The target is a Roadblock/LC7 domain-containing protein from the archaeon Nitrosopumilus, or possibly one domain of it. The site we are looking at combines helical surfaces with loops near either end of the chain, and our binder is a nanobody.

Here is the target: MAEEISEYRVYEVRCKDVMEEEGVRFAGIIDESGKLLAGGFKPGVSPLEKDKEKFNRFLDRVIEISLRYEHKGTLGELNYVACRRDKVVLVSFPFPISKHLLLVSAEPNVSIEKLAEKICEIFGDSKLFSEWDMKTSN

And here is the starting nanobody: DVQLQASGGGSVQAGGSLRLSCVASQNLSDRYVLGWYRQVPGSQRERVALIIEDFTGYAGSVEGRFTISRDNAKNSIYLQMNNLKPEDSAVYYCRAERRKSYWGQGTQVTVSS

Folding the sequences together gives this model.
Amino acid sequence: MAEEISEYRVYEVRCKDVMEEEGVRFAGIIDESGKLLAGGFKPGVSPLEKDKEKFNRFLDRVIEISLRYEHKGTLGELNYVACRRDKVVLVSFPFPISKHLLLVSAEPNVSIEKLAEKICEIFGDSKLFSEWDMKTSN
Amino acid sequence: DVQLQASGGGSVQAGGSLRLSCVASQNLSDRYVLGWYRQVPGSQRERVALIIEDFTGYAGSVEGRFTISRDNAKNSIYLQMNNLKPEDSAVYYCRAERRKSYWGQGTQVTVSS
């Protein structure tokens, strides 16, 4: 028998699609506490930052900017935050209703705008699932 | 573009069963979110069942009575509907979604008391 579905199963397959894009190393959905809800590193890819405390501090900053200070105001909705480092490109996409964050890491030579466009295309219909009545999914 | 062709609707008495089928014009990988929706005139289209990979979800009103399944070899999605009730009467639409949503044309289900 098939197992019960949750919205995180949709996120899992969307993260898989993102990880197939050229240069992507990691695609994952995290909550406000920094807990990974779906996705992860592409198979065979090792984290560049192995110190868990340093990684957690970085993640807290990304969450702060992308979720906690997200108010549309006169500038409109936040679409993504991108950071280009010598060894990695990081892009975060806020899901403000659910207070989730899609975090993507990629090789430093990727085009951030082209990657972001493809990611938005992959996740474009995810709003339909957040508006569903998923009473059967606990 | 994916084309979806729904079939299997019809008239049935309460307590009866129907099996809906939806055939896709191309292979639907495990990356597609597949589902069945229904609509009564004057109301919004509502989700009935969803399948992704081997995971399923159902609206509370059909839980235990309806079963969604897929057959990748036949590019097909199914909805087995048991113990049908008059309130299940609607046009049923299949949906396949990966980047875009693709909808079948609908198939009418009518359940008489």
């Amino acid at each position: 028998m098939a197992e019960e579905i949750s919205e995180y199963r949709v996120y899992e397959v969307r993260c898989k699609d993102v990880m197939e894009e050229e240069g992507v190393r990691f695609a994952g959905i995290i909550d406000e506490s920094g807990k990974l809800l779906a996705g992860g590193f592409k198979p065979g890819v090792s984290p560049l930052e192995k110190d868990k405390e340093k990684f957690n501090r970085f993640l807290d900053r990304v969450i702060e900017i992308s979720l906690r200070y997200e108010h549309k105001g006169t500038l409109g909705e936040l679409n993504y935050v991108a950071c280009r480092r010598d060894k990695v490109v990081l892009v975060s996409f806020p899901f403000p209703i659910s207070k989730h964050l899609l975090l993507v890491s990629a090789e430093p030579n990727v085009s951030i705008e082209k990657l972001a466009e493809k990611i938005c295309e992959i996740f474009g219909d995810s709003k339909l699932f957040s508006e569903w009545d998923m009473k059967t999914s606990n | 573009d994916v084309q979806l062709q729904a079939s299997g609707g019809g008239s049935v008495q309460a307590g009866g069963s129907l099996r809906l089928s939806c055939v896709a014009s191309q292979n639907l990988s495990d990356r597609y979110v597949l589902g069945w929706y229904r609509q009564v005139p004057g109301s919004q289209r509502e989700r009935v069942a969803l399948i992704i990979e081997d995971f399923t979800g159902y609206a509370g009103s059909v839980e235990g009575r309806f079963t969604i399944s897929r057959d990748n070899a036949k590019n097909s999605i199914y909805l087995q509907m048991n113990n049908l009730k008059p309130e299940d009467s609607a046009v049923y639409y299949c949906r396949a979604e990966r980047r875009k949503s693709y909808w079948g044309q609908g198939t009418q289900v009518t359940v008489s008391s």

The complexes are all models, so the structures and binding outcomes are computed rather than measured. Numbering runs sequentially along each chain, without an antibody scheme.

At the start, the binder's CDR1 faces the target helix running through V10, V13, D17 and E20. CDR2 lies along that helix and the target's N-terminal loop, while CDR3 reaches across to target E121, I122 and D125. Each design makes substitutions in the current lead, the best binder so far, and is compared with it.

We begin with Y to L at position 58, in CDR2. Predicted affinity stays about the same. The tyrosine only grazes target T136 and the leucine finds no lasting partner, so there seems little to lose. We keep the starting design.

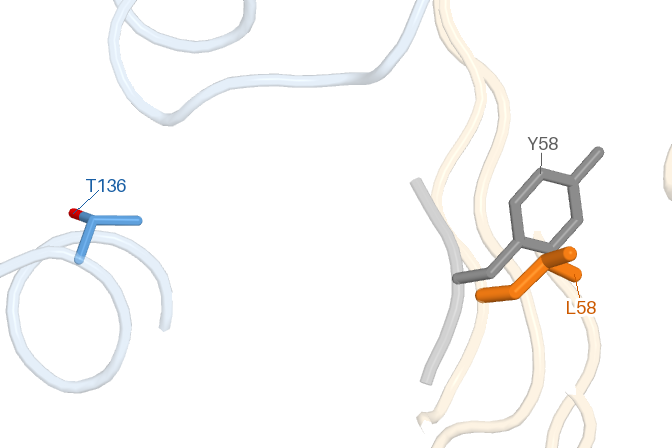
Y to L at position 58 beside target T136, with the old side chain in gray, the new one in orange and target residues in blue. Each close-up shows one of several predicted models, with close polar atoms joined by dashes; the text goes by what most predictions agree on, which may be fewer bonds.

If we introduce E to D at position 53 and G to A at position 57, both in CDR2, binding is expected to stay about level. The shorter acid gives up contact with target V13 and a salt bridge to K16, and the alanine loses glycine's faint touch on target E4 and I5. The pose shifts and apparently absorbs these losses. The lead is unchanged.

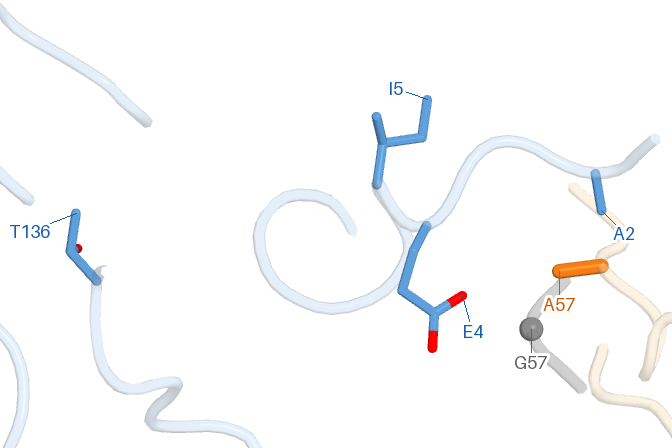
G to A at position 57, with target A2, E4, I5 and T136.

Our model suggests that R to Y at position 31, F to W at position 55 and R to S at position 95 together severely hinder recognition. No reliable pose emerges. In CDR1, R31 had formed salt bridges with target D17 and E20, which tyrosine cannot do. But binder F55 also lay against the target's N-terminal loop and R9, and R95 brushed D125 and W132, so the blame cannot be assigned.

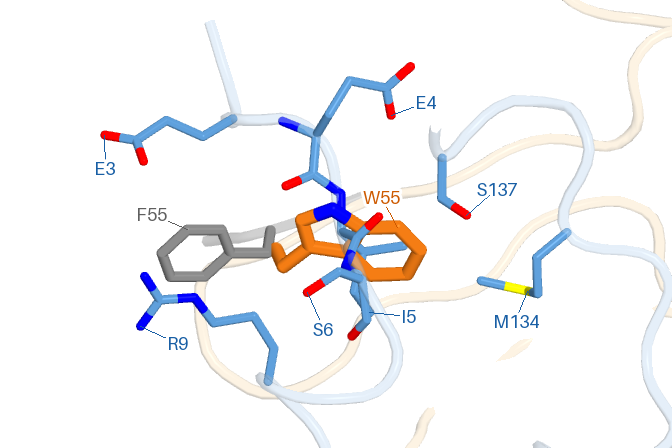
F to W at position 55, overlaid on the lead's pose, with target E3, E4, I5 and R9.

Think of R to K at position 31, I to L at position 52 and D to S at position 54 as a major predicted downgrade. Again the model cannot place the binder with confidence. Lysine keeps the charge but lacks arginine's broad hydrogen-bonding head, and leucine branches differently from the isoleucine that nestled among target I5, R9, V10 and V13. Either might matter, though neither is isolated.

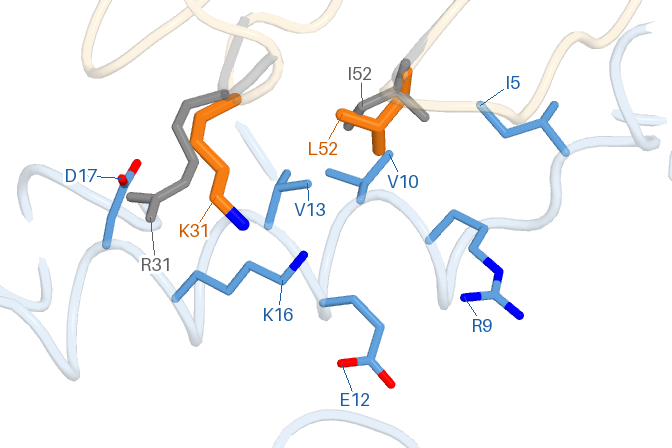
R to K at position 31 and I to L at position 52, overlaid on the lead's pose, with target V10, V13, K16 and D17.

With D to N at position 54, the modelled binder appears to hold on about as tightly. Both residues hydrogen-bond to target E3, backbone to backbone, which plausibly makes the side chain unimportant here. The lead stays.

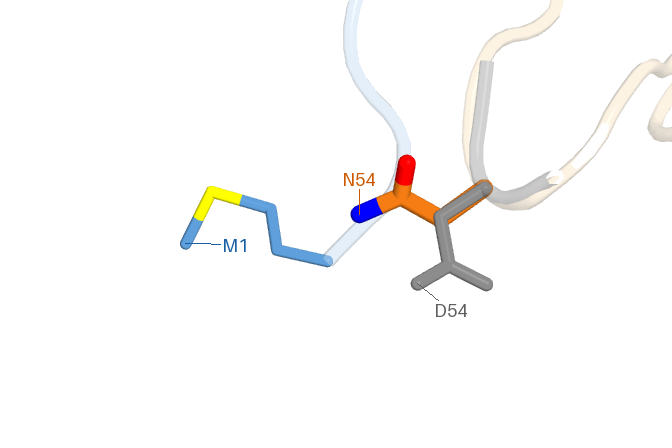
D to N at position 54, with target M1.

Now take I to M at position 52, T to L at position 56 and G to T at position 57. The predicted direction is sharply downward, with no dependable pose. Besides disturbing I52, this replaces the threonine whose backbone paired with target E3 and I5, and adds bulk next door. CDR2 may no longer fit.

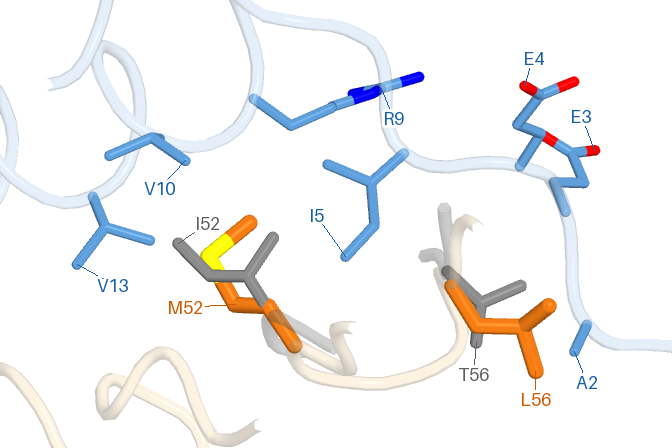
I to M at position 52 and T to L at position 56, with target E3, I5, V10 and V13.

Predicted affinity for R to T at position 95, in CDR3, is essentially unchanged. The arginine's light touch on target D125 and W132 disappears, while binder R47, in the framework, gains a hydrogen bond to the backbone of target L128. We still keep the starting design.

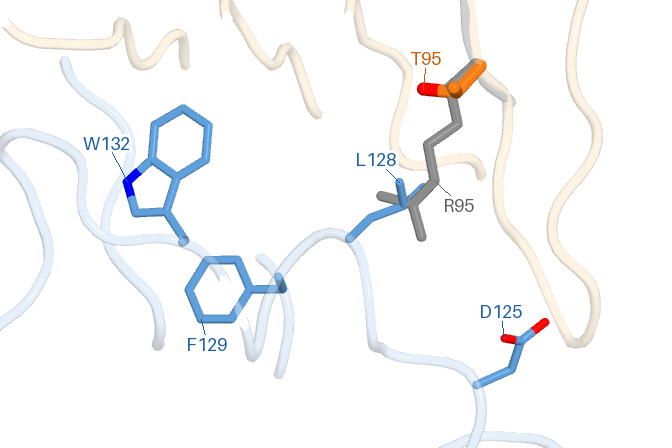
R to T at position 95, with target D125, L128, F129 and W132.

If V to L at position 33 goes into CDR1, binding is predicted to improve. Valine rested against target V10, whereas leucine lightly touches I5, V10 and R14. Its longer reach may suit this partly hydrophobic patch, although such faint contacts hardly explain the gain. This becomes the current lead.

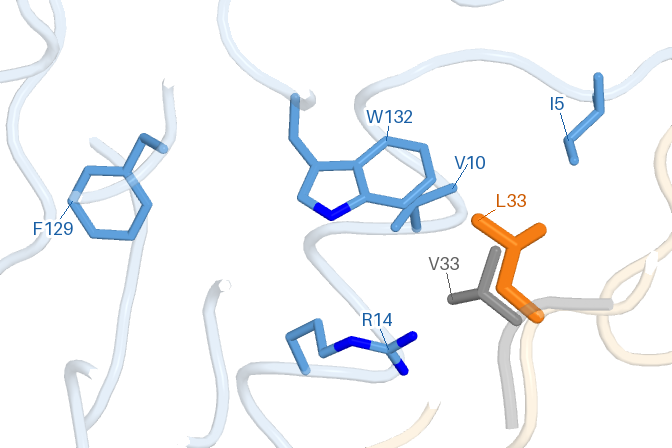
V to L at position 33, with target I5, V10, R14, F129 and W132.

The model suggests that L to N at position 33 with R to S at position 95 badly impairs recognition, leaving no trustworthy pose. Asparagine would put a polar amide beside target I5 and V10. In this lead, however, binder R95 forms a salt bridge with target E131, so either loss could contribute.

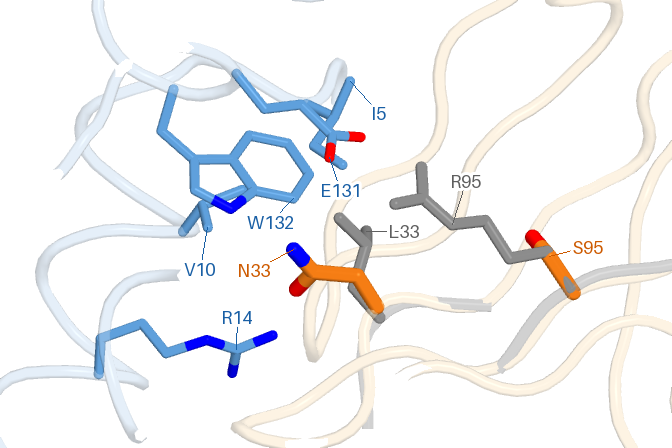
L to N at position 33 and R to S at position 95, overlaid on the lead's pose, with target I5, V10 and E131.

Consider I to F at position 52 a steep downgrade in predicted binding. This substitution alone leaves the model without a convincing pose. Isoleucine sits against target I5, V10 and V13, and a rigid ring probably cannot fit there. Since the designs carrying leucine and methionine also fared poorly, shape seems to matter beyond hydrophobicity.

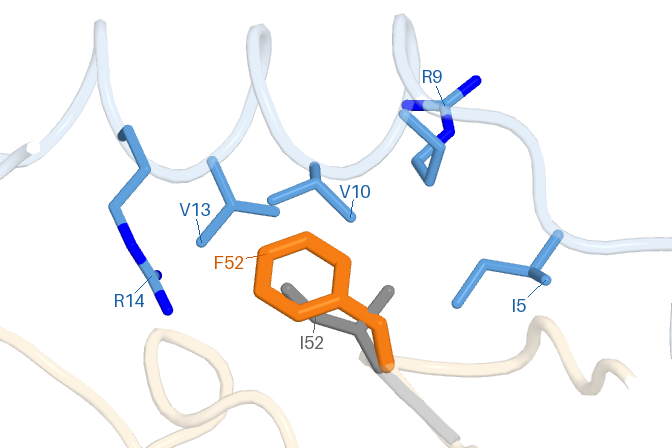
I to F at position 52, overlaid on the lead's pose, with target I5, V10 and V13.

With G to V at position 57, the binder appears in the model to bind less tightly. Glycine just skimmed target I5. Valine gains contact with target S6, but the pose moves, pulling binder I52 off target I5, and binder F55 off target E3 and E4. The new contact seems to cost more than it returns.

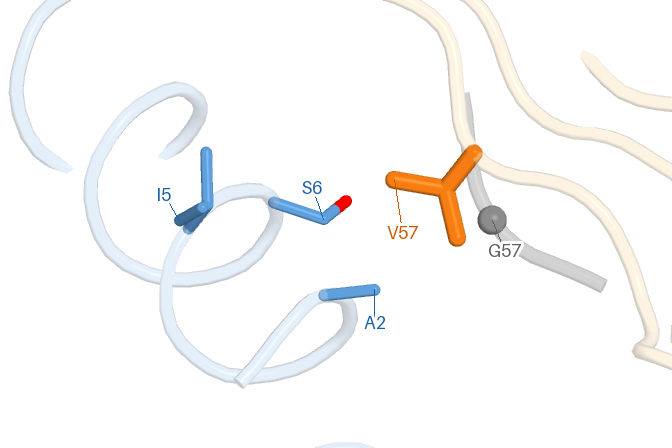
G to V at position 57, with target A2, I5 and S6.

Next come L to S at position 50, I to S at position 51 and R to Y at position 99. The computed direction is upward. Both CDR2 positions only brush target I5, before and after. In CDR3, tyrosine trades arginine's salt bridge with target E21 for a broad contact across D17, E121 and I122.

The pose also shifts: binder R47 pairs with target E4, binder Y58 makes a backbone hydrogen bond to target E3, and binder F55 leaves the N-terminal loop. We cannot divide the credit, and all three substitutions enter the current lead.

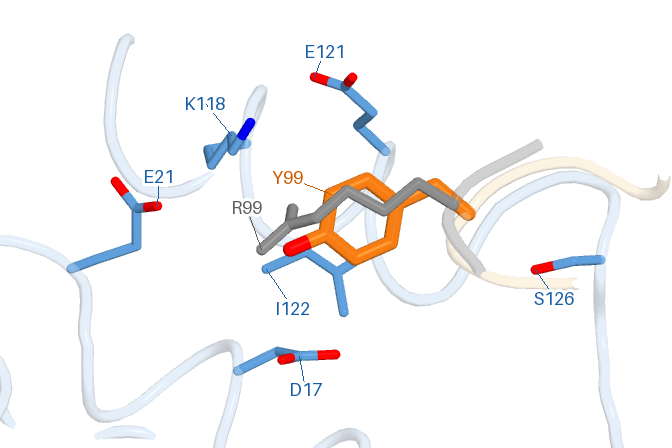
R to Y at position 99, with target D17, E21, E121 and I122.

Predicted affinity for Y to F at position 58 with Y to R at position 99 goes down. Arginine recovers the salt bridge to target E21 but leaves D17. Phenylalanine still touches target A2, while the backbone bond to target E3 passes to binder G57. This fits a preference for tyrosine at 99 without proving it, and we keep both tyrosines.

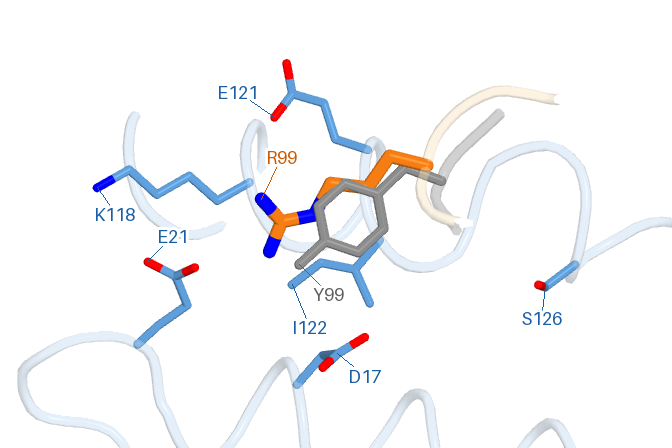
Y to R at position 99, with target D17, E21, E121 and I122.

If we make G to H at position 57 and Y to H at position 99, binding is expected to weaken greatly. Binder H99 hydrogen-bonds to target D17 and still lies against E121 and I122. Binder H57, though, finds no stable partner, and its neighbour Y58 loses the backbone bond to target E3. Disruption of CDR2 is a plausible cause, though the smaller ring at 99 may contribute.

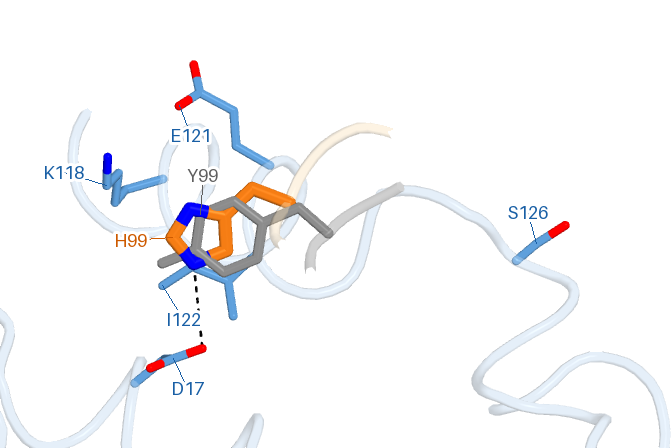
Y to H at position 99, with target D17, E121 and I122.

Our model suggests that T to N at position 56 with G to D at position 57 hinders recognition. Position 56 keeps its slight contact with target E3 and I5. The aspartate presses against target E4 and I5, setting acid beside acid, and the binder loses both the R47 salt bridge and the Y58 backbone bond. Repulsion and crowding are likely suspects.

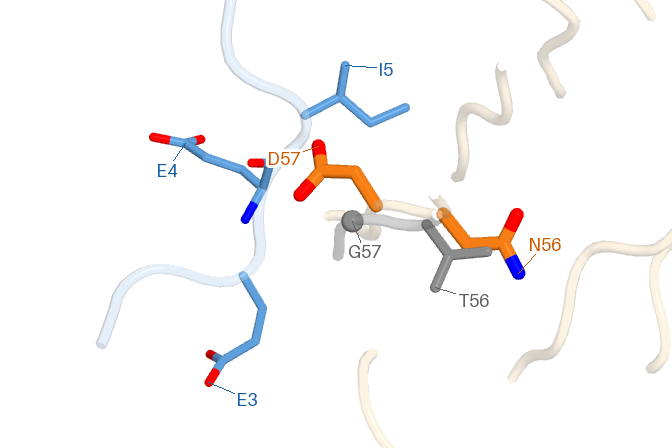
G to D at position 57 and T to N at position 56, with target E3, E4 and I5.

Think of T to R at position 56 plus R to N at position 98 as a large predicted step down. Position 56 is marginal with either residue. In CDR3, however, R98 formed salt bridges with target D17 and E20, while the short, neutral asparagine merely grazes R14 and D17. Losing that charge pairing is the likelier explanation.

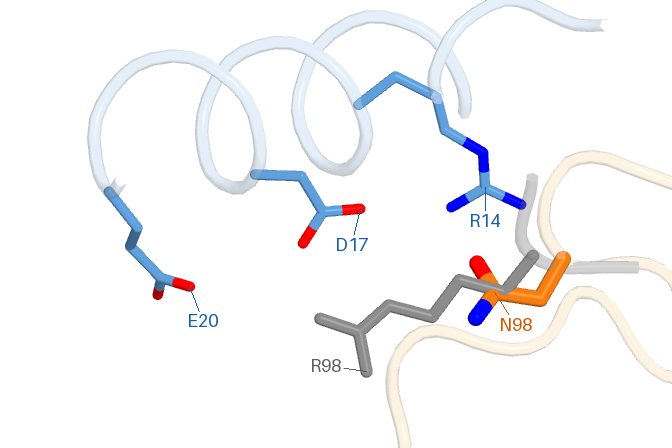
R to N at position 98, with target R14, D17 and E20.

With R to S at position 31, the binder is predicted to bind far less tightly, and no credible pose remains. Here position 31 is isolated. Arginine lay along target V13 and K16, hydrogen-bonded to R14 through its backbone, and paired with D17 and E20. Serine has neither the reach nor the charge, and the earlier lysine design hints that charge alone may be insufficient.

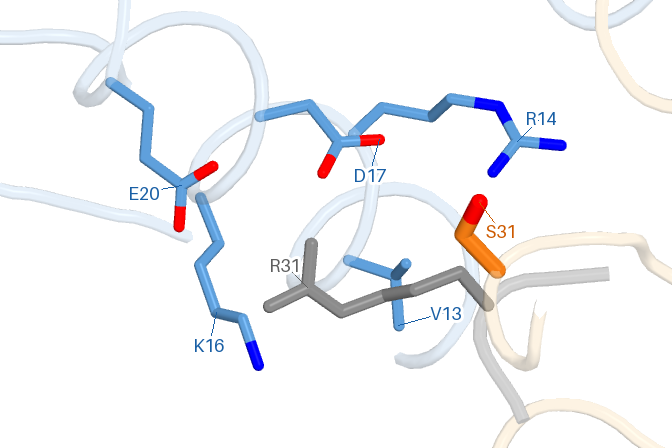
R to S at position 31, overlaid on the lead's pose, with target V13, R14, K16, D17 and E20.

Now take F to E at position 55 and Y to S at position 58. Predicted binding heads upward. Phenylalanine simply leaned on target R9. Glutamate keeps that contact, adds a salt bridge and reaches target I5, while binder E53 and D54 also pair with R9. Serine gives up target A2 but bonds backbone to backbone with both E3 and E4. Either substitution could be helping, and we carry both forward.

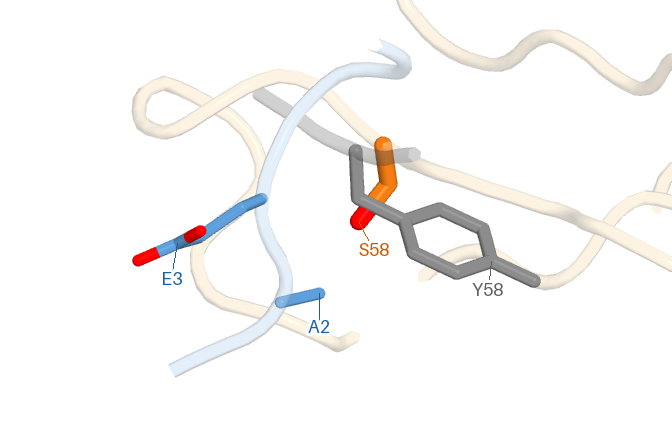
Y to S at position 58, with target A2 and E3.

That design is the best overall, with a confidently modelled interface and far better predicted binding than the start. It carries L33, S50, S51, E55, S58 and Y99.

Its sequence is: DVQLQASGGGSVQAGGSLRLSCVASQNLSDRYLLGWYRQVPGSQRERVASSIEDETGSAGSVEGRFTISRDNAKNSIYLQMNNLKPEDSAVYYCRAERYKSYWGQGTQVTVSS

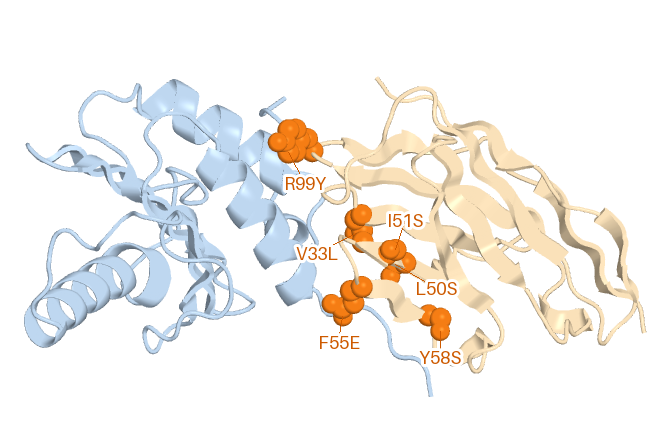
The whole final complex, with the target in pale blue, the binder in pale orange and side chains that differ from the start as orange spheres.

So what does this target want? The predictions favor arginines at binder positions 31 and 98, facing target D17 and E20. Beside them, they favor aliphatic side chains: isoleucine at 52 against target I5, V10 and V13, and leucine at 33 against V10. The evidence is most direct at 31, 33 and 52, each of which was changed alone.

More tentatively, they favor acidic residues at binder positions 53 to 55 around target R9, tyrosine at 99 across target E121 and I122, and serine at 58, where the backbone pairs with the target's N-terminal loop. They argue against removing either key arginine, reshaping I52, making 33 polar, or putting anything larger than alanine at 57.